The binder covers a long, largely helical surface of a HEPN AbiU2-like domain-containing protein from Cytophagales, where nonpolar side chains lie among polar and charged ones.

Target sequence: MTDDRLTEIFLAQKIKQSRKELETDLNNNFDTQEKTLSVIVGGLEHANFNSFTSASVVWNISGYLNLVSYDLKIIGRDLMFAEKDWQRKLYARQAYLLIYESMNDFLQLLGKPLREAVSQFSDAEVCKQRIQAIAKKMNEFKAARENTIKSVRHTAIGHRDKDMLVQLQAIQSIGWLEATQILSQFDAIVRELGAVCQDLMNRTNDDLEIKKASNTN

Starting binder, a three-helix miniprotein of 64 residues: MPKTYSEFVDKYVNNENFEDAISAFGERLDKVFSILEKVSKEADGDKEEFIRLAIKDLGLEDEF

This is the structural model for those sequences.
Amino acid sequence: MTDDRLTEIFLAQKIKQSRKELETDLNNNFDTQEKTLSVIVGGLEHANFNSFTSASVVWNISGYLNLVSYDLKIIGRDLMFAEKDWQRKLYARQAYLLIYESMNDFLQLLGKPLREAVSQFSDAEVCKQRIQAIAKKMNEFKAARENTIKSVRHTAIGHRDKDMLVQLQAIQSIGWLEATQILSQFDAIVRELGAVCQDLMNRTNDDLEIKKASNTN
Amino acid sequence: MPKTYSEFVDKYVNNENFEDAISAFGERLDKVFSILEKVSKEADGDKEEFIRLAIKDLGLEDEF
Repeated sequence: MTDDRLTEIFLAQKIKQSRKELETDLNNNFDTQEKTLSVIVGGLEHANFNSFTSASVVWNISGYLNLVSYDLKIIGRDLMFAEKDWQRKLYARQAYLLIYESMNDFLQLLGKPLREAVSQFSDAEVCKQRIQAIAKKMNEFKAARENTIKSVRHTAIGHRDKDMLVQLQAIQSIGWLEATQILSQFDAIVRELGAVCQDLMNRTNDDLEIKKASNTN
Repeated sequence: MPKTYSEFVDKYVNNENFEDAISAFGERLDKVFSILEKVSKEADGDKEEFIRLAIKDLGLEDEF
């Protein structure tokens, strides 16, 4: 067997051994994902209605992250638990579409709008450094993985080739092990961004006194 | 719906579960890939050693 095939068999057995625990953890977490999304929607609508501009930016990227994280967990579950080759290739294509679009959106959202939003915080430079560090990790992931993801997206997802043999070859070239590795690496960055977003949402709360002082002058 | 930033804080402060929600699943997947990486490194390209280490990690030594 090749090293990739041996690793793939081992991964499949590890997933099989962990399946019950993984499903239980995910099912419990999905309720929490929906609760946090509901809270973020309420907060974002409130910030938008009252023109709390910095809060709107922070809560918007946090909500976007919540949406991506939830979808990523569903697709990741299905990718990991799929036993038939075609199912694995379908879920890998769905993962690549989500990752490609969301990684590029995160790089935009982590840019100037968020930097401007955090500039009003008392510790703006610390916040900007944390944002820059996450953006660097996302750029490194993009540099390492974009060609693989883009190749599949171009041929088999976004603009399916009308020559079915060309499309079929592109689908058949997708590796389950590689797709699972790419998803795991992206999820690790999503988790780090989650910690940053949690902290920034808390800091929009701490910004209240600065806004009051500006309004009384 | 809260109408001021202060009222917003009182209602939505402590979205404490957000980071936990984002972190679930990924931590278990990290453990799985950490084990795969460890076994791959120890085997150092030796297929029989990879199989031996994988069988040991899975607890399947008695299945041959």

All structures here are models, and computation, not experiment, decides whether an edit strengthens, weakens or maintains binding. Each design edits the incumbent, the best binder so far, and is compared with it.

## Design 1

What does Leu36→Ile/Phe50→Pro do?

It scores below the incumbent and cannot be placed reliably. The original residues, in helices 2 and 3, both pack against target Thr7 and Phe10. Proline may disrupt helix 3, though isoleucine's different branching could also contribute.

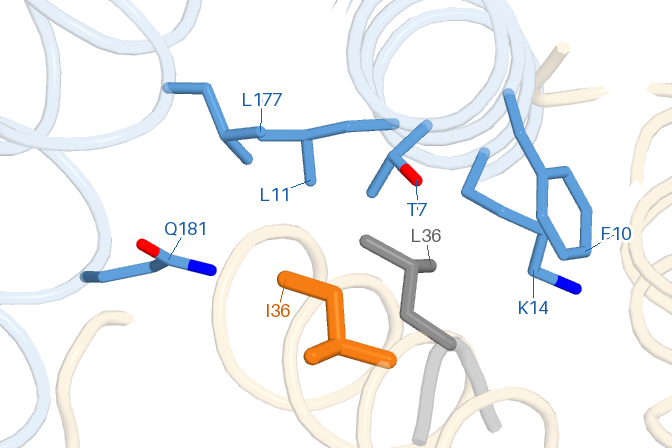
Leu36→Ile near target Thr7, Phe10 and Leu11, with the old side chain gray, the new one orange and target residues blue. Only one of the repeated predictions is pictured each time, with dashes for its possible hydrogen bonds; the text counts only contacts that most of the models share.

## Design 2

How does Tyr5→Ile/Tyr12→His fare in helix 1?

It falls below the incumbent, with an uncertain binding position. Binder Tyr5 lies against target Phe52, Ala55 and Leu208 and hydrogen-bonds to Thr204, which isoleucine's side chain cannot do. Histidine also offers less nonpolar surface where Tyr12 meets target Val39.

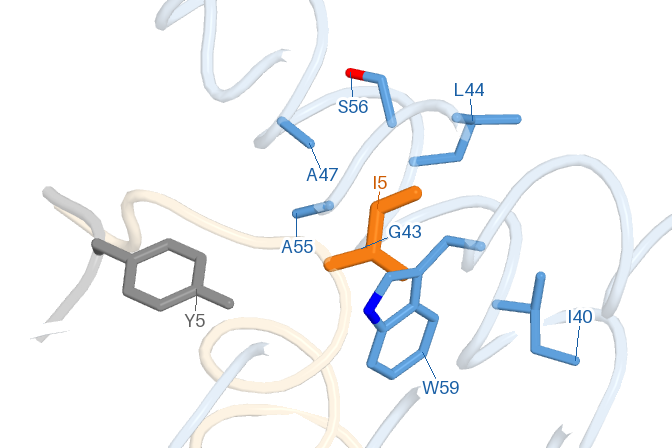
Tyr5→Ile near target Ala55 and Trp59.

## Design 3

Does Phe8→Tyr make a difference?

It scores level with the incumbent, which stays. This helix 1 ring trades target Gly43 and Trp59 for Val39 and Gly42, apparently accommodating the hydroxyl without benefiting from it.

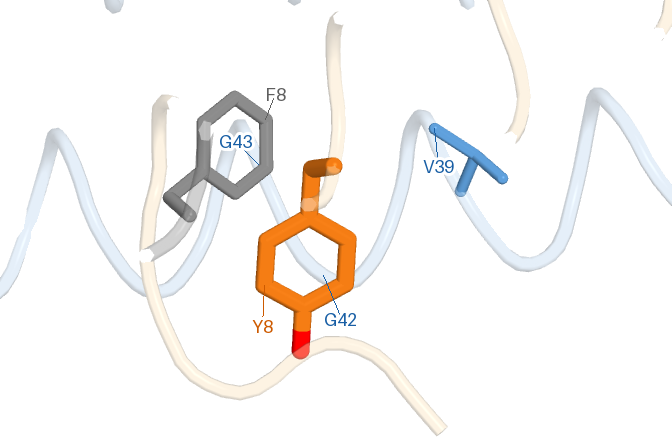
Phe8→Tyr beside target Val39, Gly42 and Gly43.

## Design 4

What follows from Asn15→Ser/Leu29→Ile?

The pair scores below the incumbent and yields no dependable complex. Binder Asn15 only grazes the target, whereas Leu29 in helix 2 rests on target Met80 and Ser184. Isoleucine, branching nearer the backbone, may fit there less well, but its effect is not isolated.

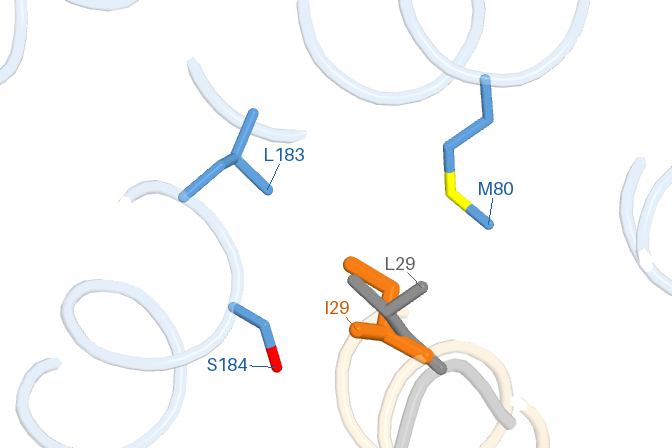
Leu29→Ile near target Met80, Leu183 and Ser184.

## Design 5

What about Lys3→Thr, ahead of helix 1?

The result is roughly a tie, so the incumbent remains. Lysine merely brushes target His46, and threonine makes no lasting contact. Binder Tyr5 loses its hydrogen bond to target Thr204 at no evident cost.

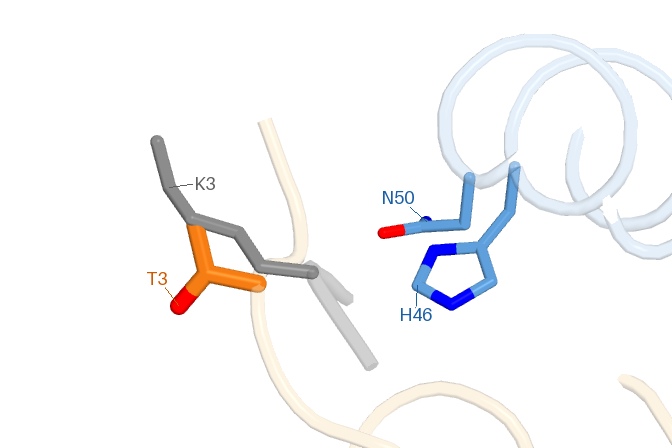
Lys3→Thr near target His46 and Asn50.

## Design 6

Where does Met1→Lys/Ala21→Gln land?

It scores below the incumbent, its placement unresolved. Binder Met1 has no regular target partner, but Ala21 in helix 2 sits close, its backbone hydrogen-bonding to target Asn29, Gln33 and Lys73. A longer side chain may disturb that arrangement.

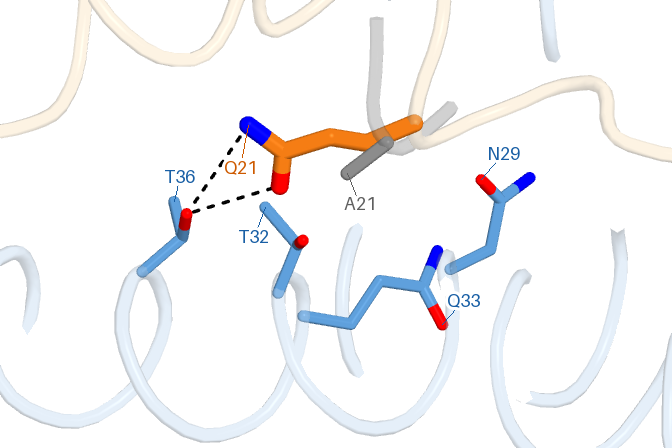
Ala21→Gln near target Asn29, Thr32 and Gln33.

## Design 7

What happens with Phe18→Asn/Lys47→Tyr?

This design drops far below the incumbent and has no trustworthy fit. Binder Phe18, in helix 2, nestles among target Ile40, Leu65, Gly194 and Met201, a pocket that small, polar asparagine would probably fill poorly. The other edit, facing target Thr2 and Leu6, may add to the loss.

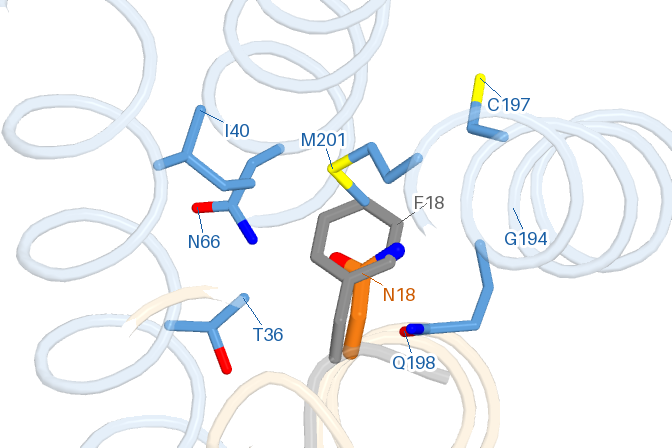
Phe18→Asn near target Ile40, Gly194 and Met201.

## Design 8

How does Asp10→Glu/Asn17→Asp/Phe25→His/Lys47→Arg compare?

It scores below the incumbent, and its docking is uncertain. Binder Phe25, in helix 2, packs against target Leu22, Leu26 and Met80, which should suit polar histidine less. That is a plausible cause, though binder Asn17 also acquires a charge at the interface's edge.

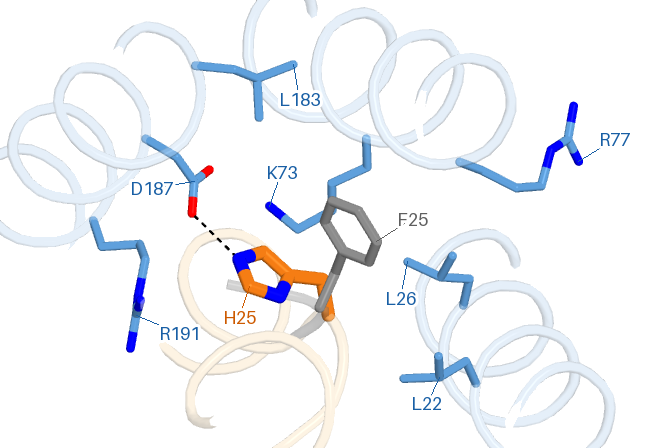
Phe25→His near target Leu22, Leu26 and Lys73.

## Design 9

What does Arg28→Phe do in helix 2?

It scores above the incumbent and replaces it. Arginine's salt bridges to target Glu21 and Asp25 give way to a ring packed against Leu22, Leu26, Met80 and Phe81. The binder shifts, bringing its Phe25 onto target Leu72 and Leu183. Covering this greasy patch seems worth more than the charge pairs.

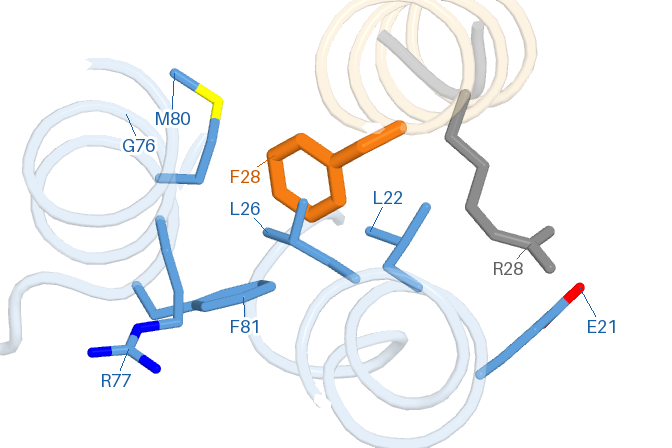
Arg28→Phe near target Glu21, Leu22, Leu26, Met80 and Phe81.

## Design 10

How does Phe8→Ala/Phe25→Trp turn out?

It scores far below the incumbent, with no convincing placement. Alanine removes a ring that now touches target His46 and Leu208, while tryptophan may overfill the space by target Leu72, Gly76 and Leu183. Either could be responsible.

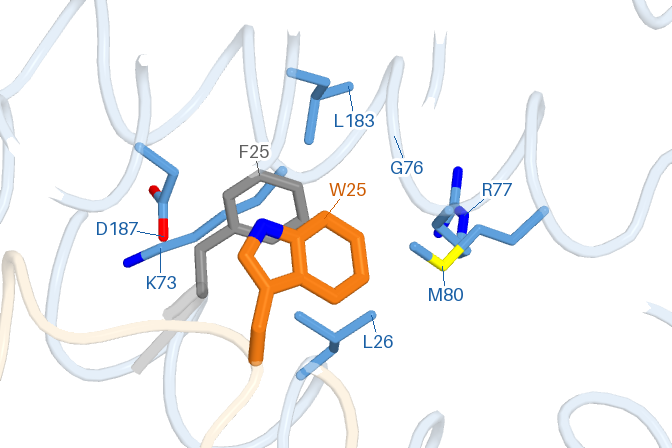
Phe25→Trp near target Lys73, Gly76 and Leu183.

## Design 11

What comes of Met1→Lys/Val9→Phe/Ala21→Phe/Ile22→Asp?

The combination ends up below the incumbent. Binder Phe9 reaches target Asn205, while Asp22 abandons isoleucine's packing on target Leu65, Val190 and Gly194 for a hydrogen bond to Asn29. The binder shifts, and its Phe21 takes over target Leu65 and Asn66 from Phe18, suggesting that bulk and charge here unseat helix 2.

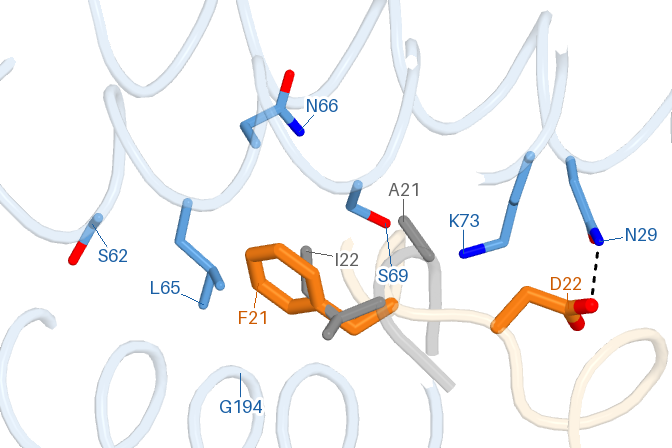
Ala21→Phe/Ile22→Asp near target Asn29, Leu65, Asn66 and Gly194.

## Design 12

And Val9→Phe/Ala24→Val?

This pair scores above the incumbent and is carried forward. Binder Val9 only skims target Glu209, whereas Phe9 packs against Val39, Trp59 and Asn205. Binder Val24 keeps alanine's contact with target Asn29 and adds Leu26. Both extend nonpolar packing, so neither earns sole credit.

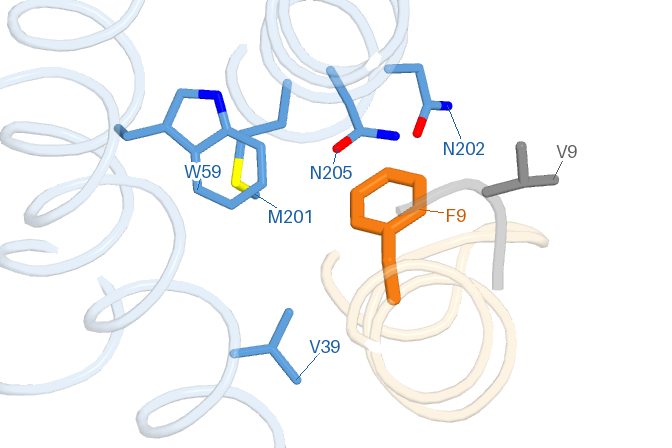
Val9→Phe beside target Val39, Trp59 and Asn205.

## Design 13

What is the effect of Tyr5→Gln/Val13→Gln/Glu19→Tyr/Asp57→Glu?

The design scores below the incumbent. As the binder shifts, its Gln5 exchanges the target's Val39 region for His46 and Phe52, and Gln13 loses valine's hold on target Val39 and Met201. Binder Tyr19 retains only target Ala195, and Glu57 lacks aspartate's salt bridge to target Lys14. These losses may add up.

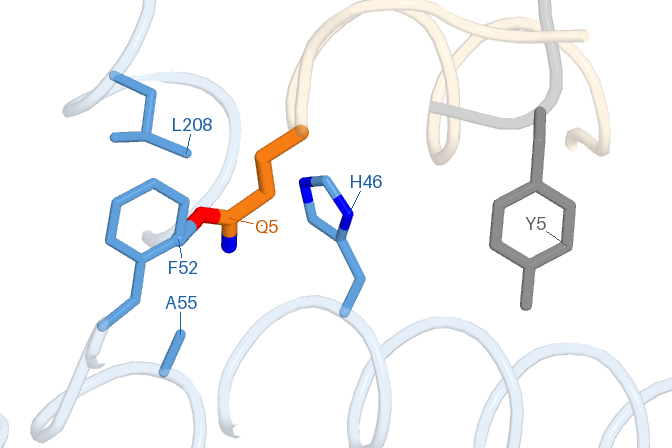
Tyr5→Gln beside target His46 and Phe52.

## Design 14

How does helix 2 respond to Glu19→Phe/Phe25→Leu?

The design scores far below the incumbent. Binder Phe19 enters the pocket at target Leu65 and Met201 where Phe18 has been sitting, and the binder moves. Its Leu25 touches target Lys73 and Met80 but misses Leu26, Leu72 and Leu183. Competition for one pocket and underfilling of another could both matter.

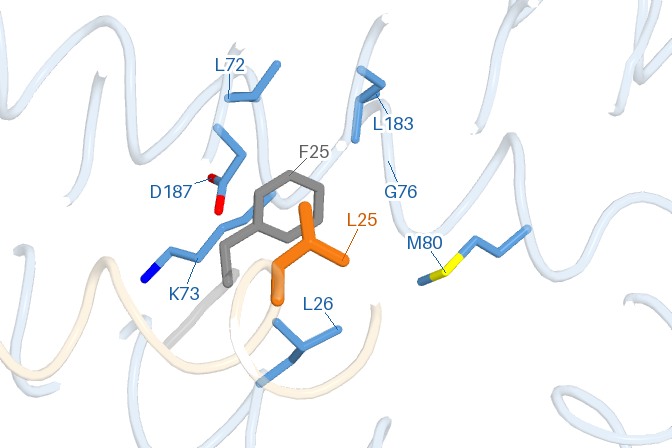
Phe25→Leu near target Leu72, Lys73, Met80 and Leu183.

## Design 15

What does Ile22→Phe do alone?

It puts the design far below the incumbent. The ring keeps target Leu65 and adds Asn66, Ser69, Arg191 and Gly194, but loses Val190. The binder shifts, and its Tyr5 and Phe9 leave target Val39. The site seems to suit compact isoleucine better, despite the ring's wider reach.

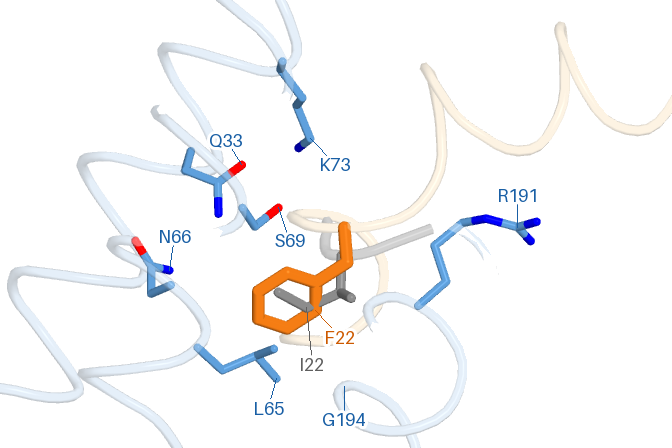
Ile22→Phe near target Leu65, Asn66, Ser69 and Arg191.

## Design 16

Where does Phe9→Val/Tyr12→Ile/Ser23→Ala/Glu27→Asn stand?

It scores above the incumbent and takes its place. Binder Tyr12 lies on target Lys35 and Val39, whereas Ile12 tucks among Thr36, Val39, Ile40, Trp59 and Met201. The restored Val9 meets target Asn202 and Asn205, so isoleucine may be taking over Phe9's job. Binder Ala23 now packs on target Arg191, which position 27 still only brushes. No edit's share can be separated.

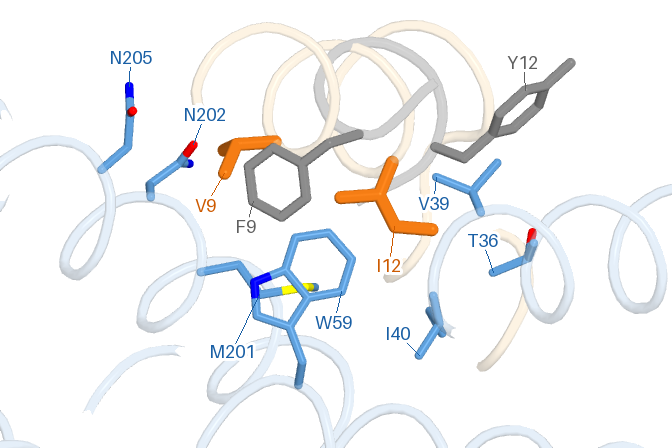
Tyr12→Ile/Phe9→Val beside target Val39, Ile40, Trp59, Met201 and Asn205.

## The resulting binder

Design 16 is the overall best, scoring far above the start with a confidently predicted interface. It carries Tyr12→Ile/Ser23→Ala/Ala24→Val/Glu27→Asn/Arg28→Phe.

Final sequence: MPKTYSEFVDKIVNNENFEDAIAVFGNFLDKVFSILEKVSKEADGDKEEFIRLAIKDLGLEDEF

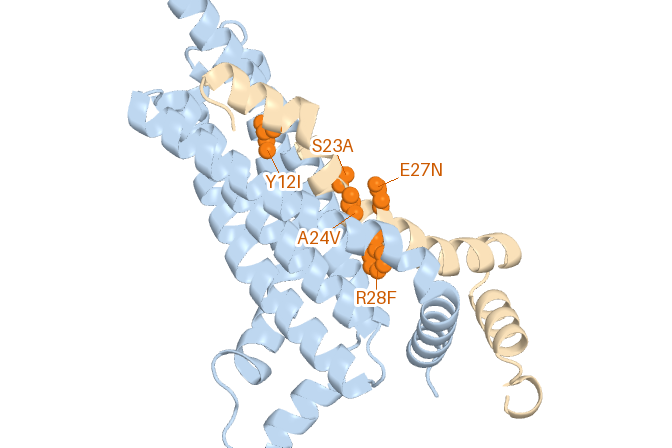
The whole final complex, target pale blue and binder pale orange, with side chains that differ from the start as orange spheres.

## What this target wants

The predictions favor well-fitted nonpolar side chains along binder helix 2. The clearest cases, each tested alone, are phenylalanine over arginine at 28, against target Leu22, Leu26, Met80 and Phe81, and isoleucine over phenylalanine at 22, against target Leu65 and Val190. Combined edits also support keeping binder Phe18, Phe25 and Leu29, with small Ala21 and Ala23 and valine at 24.

In helix 1, the models favor Tyr5, phenylalanine or tyrosine at 8, and a nonpolar group reaching target Val39 and Trp59, with Ile12 beside Val9 in the best design. At the other end, binder Leu36 and helix 3 cover the target's Thr7 and Phe10 patch, while binder Asp57 and Asp30 pair with target Lys14 and Arg191.

The predictions argue against bulk or negative charge at binder position 22, large residues at 21, aromatics at 19, polar replacements for Phe18 or Phe25, and proline at 50. Apart from bulk at 22, these cautions all rest on designs with several edits.